Scientist: The target is a carrier domain-containing protein from Streptomyces: MAQNASALQADLVPAVVHQVIRLVAPQAPQRLQSDHQLIGDLGFHSLALAELGFTLEDLFRLDSITPERAMALRTVEDIVDLIENALAENAAELPATAEVETVCAQYGTTWNPAA

The starting design is a 90-residue minibinder: RERVRRFMNGLFAIVRRYFQTGDEGEYDRLLEELIEALAAEFGGEDGEILARLFREVAANLVRWVREPYSEEAFRGYMNAKNAFVEKALS

Backbone model:
């Protein structure tokens, strides 16, 4: 059994978050910008937002996010900041690289750490 | 944890299909099958509680998809999803 059990390098967190957003977004450009609006620029609707939120919560083992905190999240950068702050507060965990690869495989692609 | 992921991903797929096809009968059937599988997999009183919570997640997700700009619908989904996930992982 060849599994990559190594934890994701912490400096790759923005790249992973960008990849997940690209995979879930209805209107996914090949390259995300930090200031892209989830709804206005990437076309996220309710179902895509629900899927994005749960996927990231599951991947990073996030503590439950309140509706108030979720309402404040508007851009790609807001999502990255949420994850990085949660990691710094020990309210999240870095995923194994294999878990990131599994999420990418669900969408028919591979994990490429070169963001 | 893996079980929670499977059931939530299953729900997203069922709801996506429902809004693509408009087939409410298929949605109702597939949702009931998923809830029955959930109750059986967790078992006992926990399975019954989780089935009720999961049904609330599904209902609130469908509501939010129908009412995408409703803060109330958004809060309903988030609260239902958090309650389900927290119970399933407790």
């Amino acid at each position: 059994m060849a599994q990559n059990a190594s934890a994701l390098q912490a400096d790759l967190v923005p790249a992973v978050v960008h990849q997940v957003i690209r995979l879930v977004a209805p209107q996914a450009p090949q390259r995300l910008q930090s200031d892209h609006q989830l709804i206005g620029d990437l076309g996220f609707h309710s179902l895509a937002l629900a899927e994005l939120g749960f996927t990231l919560e599951d991947l990073f083992r996030l503590d439950s996010i309140t509706p108030e905190r979720a309402m404040a999240l508007r851009t790609v950068e807001d999502i990255v900041d949420l994850i990085e702050n949660a990691l710094a507060e020990n309210a999240a965990e870095l995923p194994a690289t294999a878990e990131v690869e599994t999420v990418c495989a669900q969408y028919g692609t591979t994990w490429n750490p070169a963001a | 944890r893996e079980r929670v992921r499977r059931f939530m991903n299953g729900l997203f797929a069922i709801v996506r299909r429902y809004f693509q096809t408009g087939d409410e009968g298929e949605y109702d059937r597939l949702l009931e099958e998923l809830i029955e599988a959930l109750a059986a997999e967790f078992g006992g009183e926990d399975g019954e509680i989780l089935a009720r919570l999961f049904r609330e997640v599904a209902a609130n997700l469908v509501r939010w998809v129908r009412e995408p700009y409703s803060e109330e619908a958004f809060r309903g989904y988030m609260n239902a999803k958090n309650a389900f996930v927290e119970k399933a992982l407790s």

Where do they meet?

Colleague: On a mostly helical face of the target. The binder's helix 1 covers target Leu47, Ala50 and Phe54, helix 3 reaches Ser46, and helix 4 runs along Ser64, Pro67 and Met71. Acidic target residues border these patches. All structures and outcomes here are computed, not measured. Each mutant is compared with the reference, the best design so far. Mutated positions are the binder's, and their contact partners are the target's.

Scientist: What about phenylalanine 74 to lysine with lysine 81 to histidine, in helix 4?

Colleague: The pair is computed to be neutral. Phe74 rests on Pro67, Ala70 and Met71, whereas lysine only grazes the latter two. His81 replaces a salt bridge to Glu57 with a hydrogen bond and meets Phe54. New packing by binder Arg75 and Met78 may compensate.

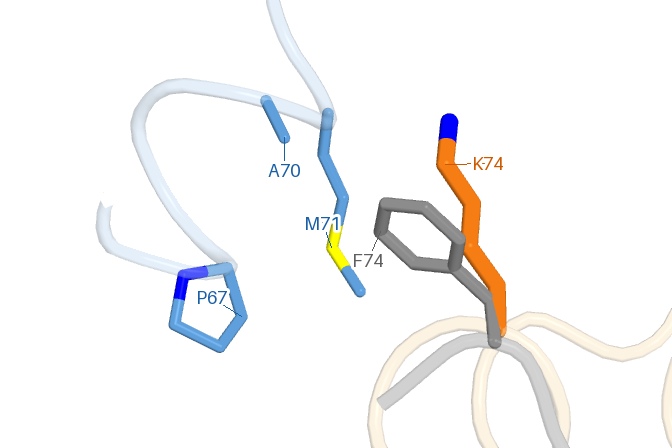
Phenylalanine 74 to lysine by target Pro67, Ala70 and Met71, with the old side chain gray, the new orange and the target's residues blue. Only one of the repeated predictions is pictured each time, with dashes for its possible hydrogen bonds; a bond that most other predictions lack is treated as absent in the text.

Scientist: Alanine 73 to asparagine and methionine 78 to leucine, in the same helix?

Colleague: That is computed to be unfavorable. Neither residue at 73 holds a contact, and Leu78 touches Pro67 as methionine does. However, binder Phe74 leaves Pro67 and binder Glu86 loses its hydrogen bond to Ser64, so the helix may sit less well.

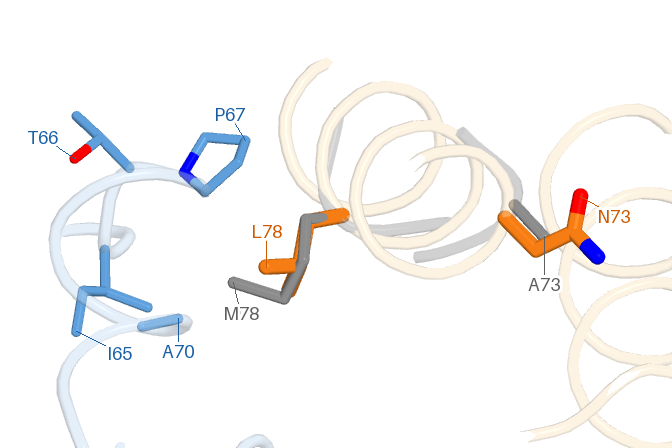
Methionine 78 to leucine and alanine 73 to asparagine, with target Pro67 and Ala70.

Scientist: Phenylalanine 12 to valine in helix 1, with valine 85 to isoleucine in helix 4?

Colleague: Little change is computed. The smaller Val12 gives up Ala50 and Glu51, keeps Phe54 and gains Leu47, so it still finds hydrophobic partners. Val85 only brushes Phe54, and isoleucine makes no lasting contact.

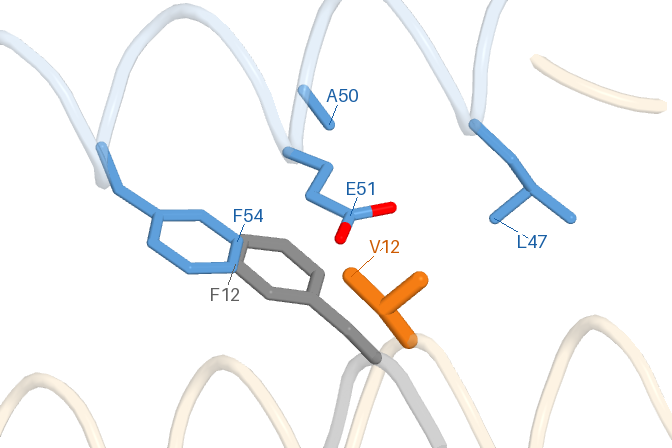
Phenylalanine 12 to valine, with target Leu47, Ala50, Glu51 and Phe54.

Scientist: Phenylalanine 74 to valine and glutamate 86 to lysine, farther along helix 4?

Colleague: These are computed to be neutral together. Val74 retains only Met71, while binder Met78 picks up Ala70. Lys86 drops glutamate's hydrogen bond to Ser64, which therefore looks dispensable.

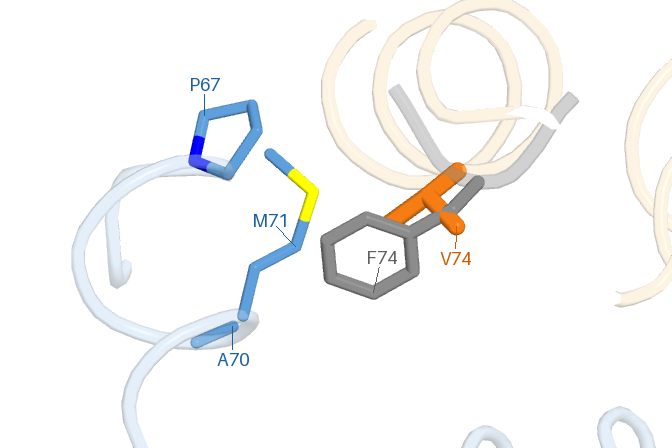
Phenylalanine 74 to valine, with target Pro67, Ala70 and Met71.

Scientist: Arginine 1 to alanine at the N-terminus, with asparagine 82 to threonine in helix 4?

Colleague: This mutant is computed to be strongly unfavorable. Ala1 loses the salt bridge to Asp58, though it also escapes the like charge of Arg61. Thr82 hydrogen-bonds to Ser64 in place of asparagine's bond to the Ile65 backbone. Binder Trp64 also loses its hydrogen bonds to Ser46. Those polar losses could matter, but neither mutation can be singled out.

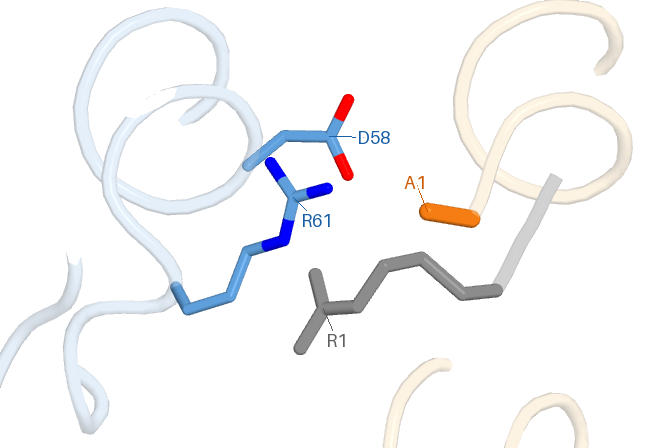
Arginine 1 to alanine, with target Asp58 and Arg61.

Scientist: Leucine 61 to tyrosine in helix 3, and arginine 75 to glutamate in helix 4?

Colleague: The computed effect is about nil. Tyr61 keeps Leu47 and adds Ala50, while binder Val15 and Arg16 come off Leu47. Glu75 forfeits the salt bridge to Glu68 but lies against Pro67 and Met71, suggesting that charge pair is optional.

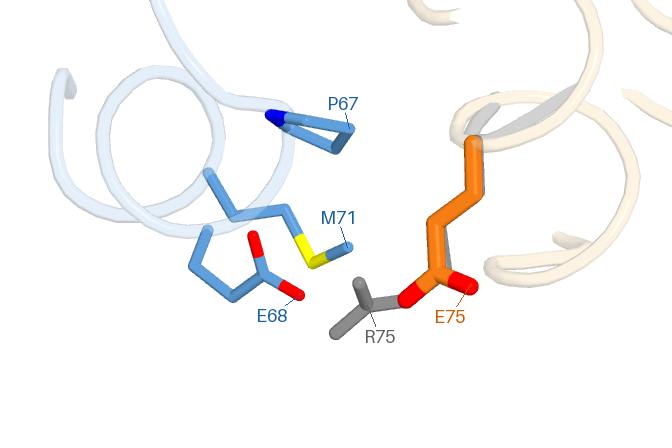
Arginine 75 to glutamate, with target Pro67, Glu68 and Met71.

Scientist: Valine 65 to isoleucine in helix 3, with valine 85 to lysine?

Colleague: The combination is computed to be favorable and becomes the reference. Ile65 sits on Leu47 as valine does, although binder Val15 and Leu61 lose that contact. Where Val85 hardly reaches Phe54, the long, positive lysine forms a salt bridge with Glu57 and a hydrogen bond to the Leu62 backbone. That is the likelier source of the gain, though the mutations come together.

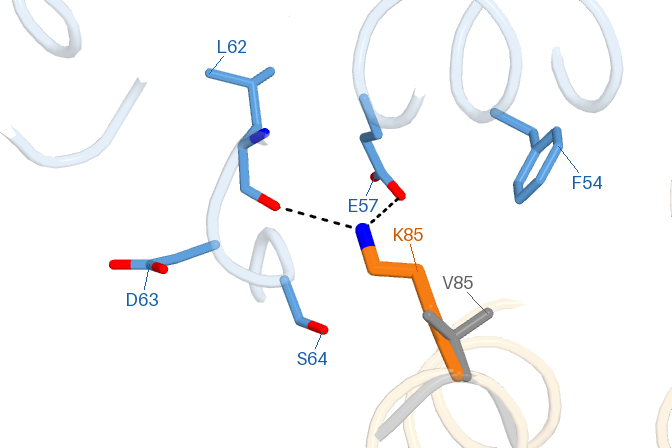
Valine 85 to lysine, with target Phe54, Glu57 and Leu62.

Scientist: Phenylalanine 12 to leucine, plus glycine 76 to alanine in helix 4?

Colleague: They are computed to make little difference. Leu12 loses Phe54 but holds Ala50 and Glu51, so an aromatic ring seems unnecessary. Position 76 has no stable contact either way.

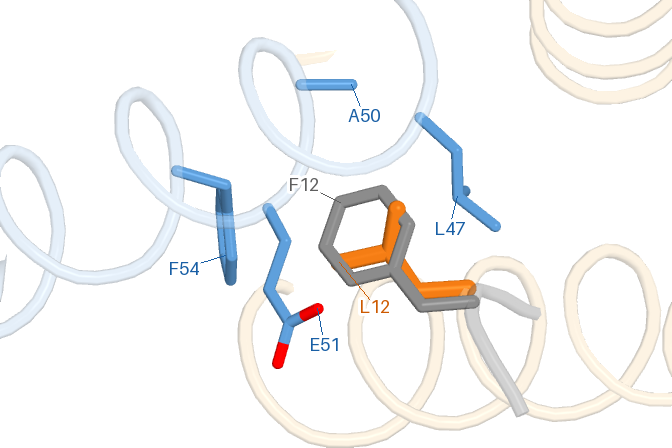
Phenylalanine 12 to leucine, with target Ala50, Glu51 and Phe54.

Scientist: Asparagine 82 to lysine and lysine 85 to tyrosine?

Colleague: This pairing is computed to be unfavorable. Lys82 stays against Ser64 but lacks the bond to the Ile65 backbone. Tyr85 meets Phe54 and hydrogen-bonds to Asp58, at the cost of the links to Glu57 and Leu62. The target's exposed backbone seems better served by the previous hydrogen-bond donors.

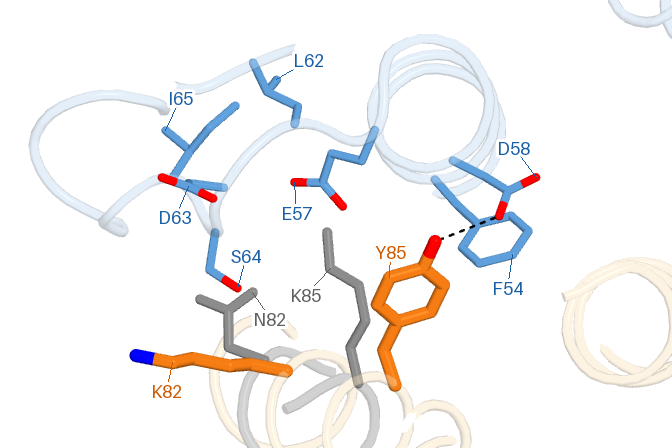
Lysine 85 to tyrosine and asparagine 82 to lysine, with target Phe54, Glu57, Asp58, Leu62, Ser64 and Ile65.

Scientist: Asparagine 9 to leucine in helix 1, with phenylalanine 74 to leucine?

Colleague: The result is computed to be neutral. Position 9 remains peripheral, just skimming Gln106. Leu74 gives up Ala70 but preserves hydrophobic contact with Pro67 and Met71.

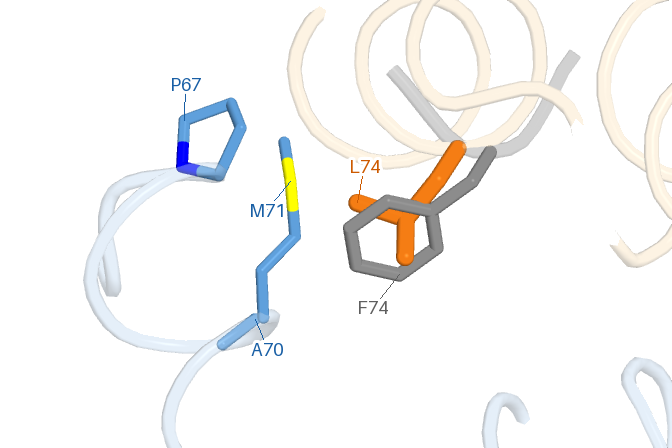
Phenylalanine 74 to leucine, with target Pro67, Ala70 and Met71.

Scientist: Phenylalanine 12 to leucine again, now with tryptophan 64 to histidine in helix 3?

Colleague: That mutant is computed to be highly unfavorable. Trp64 hydrogen-bonds to Ser46 and spreads its large ring over neighboring nonpolar surface, including Leu49. The smaller histidine holds no contact. Leu12 keeps Glu51 and Phe54, and its earlier tolerance points to the tryptophan as the costly loss.

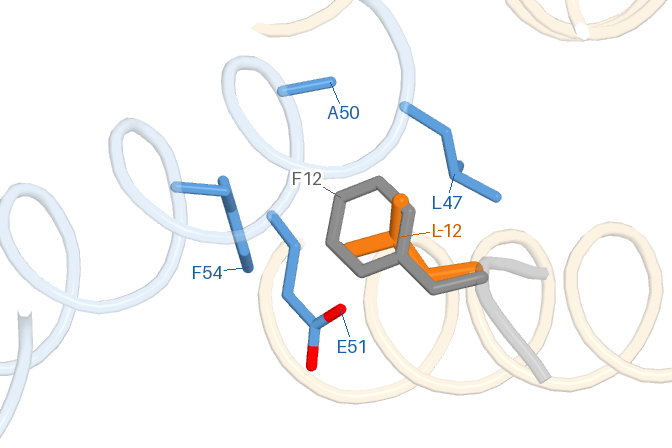
Phenylalanine 12 to leucine, with target Ala50, Glu51 and Phe54.

Scientist: Arginine 5 to tyrosine and asparagine 9 to alanine, in helix 1?

Colleague: No real change is computed. Tyr5 trades salt bridges with Asp58 and Glu99 for packing against Phe54, Thr55 and Asp58, apparently an even exchange. Ala9 sheds only faint contacts with Phe54 and Gln106.

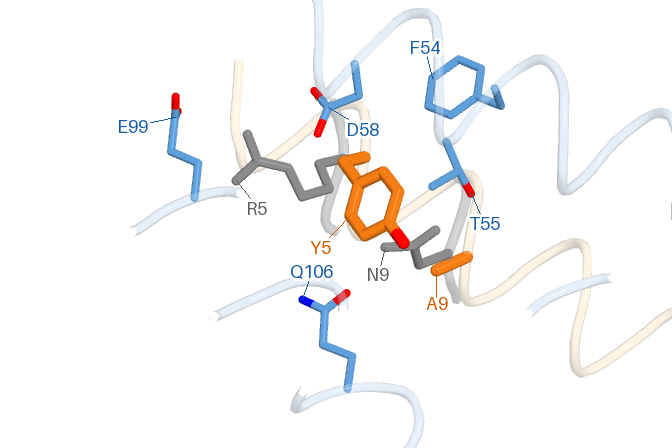
Arginine 5 to tyrosine and asparagine 9 to alanine, with target Phe54, Thr55, Asp58, Glu99 and Gln106.

Scientist: Arginine 5 to tyrosine with methionine 78 to lysine?

Colleague: Together they are computed to be unfavorable. Tyr5 again loses the salt bridges, here touching Phe54 and Asp58 and hydrogen-bonding to Gln106. Lys78 keeps Pro67 and gains a salt bridge to Glu57. Since Tyr5 is tolerated in the previous mutant, lysine is the suspect, perhaps because it brings charge into a nonpolar spot.

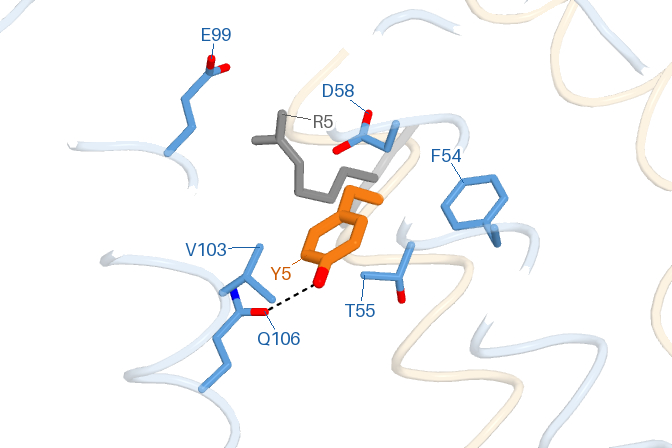
Arginine 5 to tyrosine, with target Phe54, Asp58, Glu99 and Gln106.

Scientist: Arginine 1 to serine, with glycine 10 to serine in helix 1?

Colleague: This is computed to be strongly favorable, and the reference now carries both. By this stage Arg1 only grazes Asp58, as does Ser1, and position 10 has no steady partner before or after. The contacts don't explain the gain. Replacing a flexible glycine might stabilize the helix, but that is conjecture.

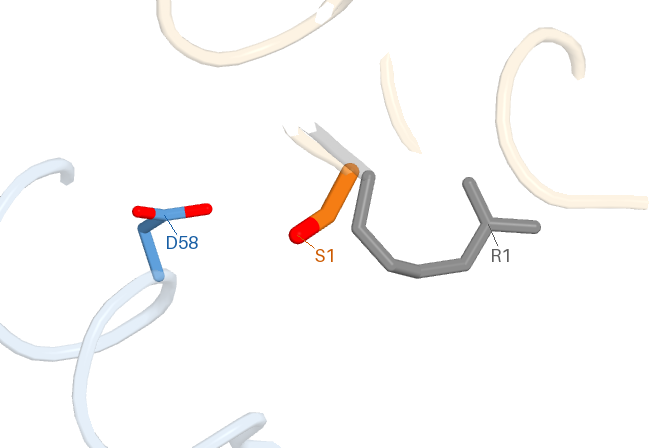
Arginine 1 to serine, with target Asp58.

Scientist: Leucine 61 to tryptophan, and proline 68 to asparagine in the loop after helix 3?

Colleague: These are computed to be very unfavorable. Leu61 lightly touches Leu47 and Ala50, while tryptophan reaches Phe54. Asn68 hydrogen-bonds to Ser46, which proline merely skims. Meanwhile binder Trp64 loses its backbone hydrogen bond to Ser46, binder Val4 leaves Phe54 and binder Arg16 leaves Leu47. The newcomers may displace established contacts.

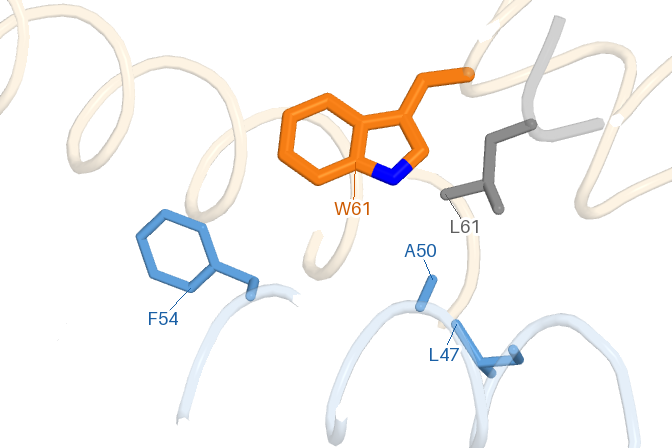
Leucine 61 to tryptophan, with target Leu47, Ala50 and Phe54.

Scientist: Arginine 16 to histidine in helix 1, with arginine 75 to isoleucine?

Colleague: The pair is computed to leave things about level. The salt bridges to Glu51 and Glu68, respectively, disappear. His16 still touches Leu47 and Ile75 covers Pro67 and Met71, so packing may suffice at both positions.

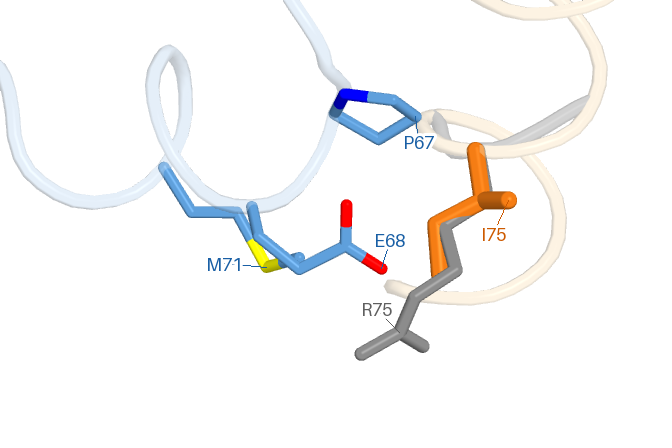
Arginine 75 to isoleucine, with target Pro67, Glu68 and Met71.

Scientist: Asparagine 79 to aspartate and glutamate 86 to aspartate, in helix 4?

Colleague: They are computed to be neutral. Either residue at 79 scarcely meets Pro67. Asp86 turns a glancing contact with Ser64 into a hydrogen bond, without evident benefit.

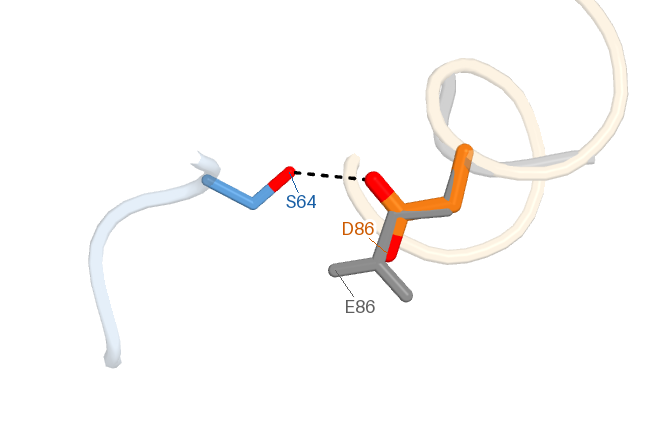
Glutamate 86 to aspartate, with target Ser64.

Scientist: Which design comes out best overall?

Colleague: The one carrying arginine 1 to serine, glycine 10 to serine, valine 65 to isoleucine and valine 85 to lysine. It is computed to be far more favorable than the start, with a confidently predicted interface: SERVRRFMNSLFAIVRRYFQTGDEGEYDRLLEELIEALAAEFGGEDGEILARLFREVAANLVRWIREPYSEEAFRGYMNAKNAFKEKALS

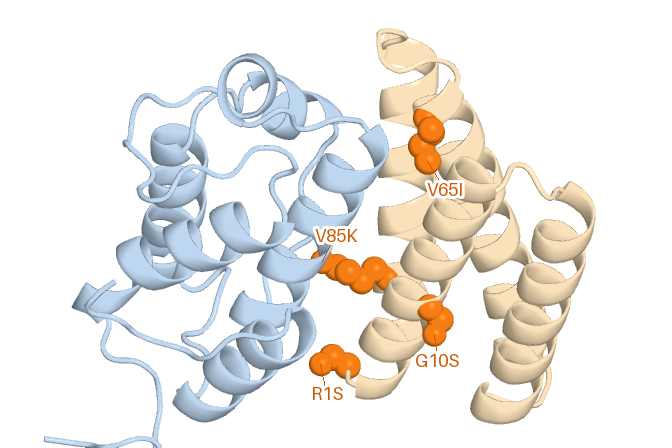
The final complex, target pale blue and binder pale orange, with side chains that differ from the start as orange spheres.

Scientist: So what does this target want from a binder?

Colleague: The predictions favor tryptophan at binder position 64 against target Ser46 and Leu49, and hydrophobic cover for target Leu47, Ala50 and Phe54 from binder positions 4, 8, 12 and 65. In helix 4, they favor Met78 on target Pro67, Asn82 bonding to the target's Ile65 backbone, and Lys85 reaching target Glu57 and the Leu62 backbone. Binder Ser1 and Ser10 are worth keeping together, although their role is unexplained.

Binder positions 12 and 74 accept smaller side chains, and the salt bridges from 5, 16 and 75 appear replaceable. The predictions argue against shrinking binder Trp64, replacing Met78 with leucine or lysine, giving up the backbone hydrogen bonds from 82 and 85, or combining Trp61 with Asn68. Because the mutations come in pairs, these preferences for individual positions remain inferences.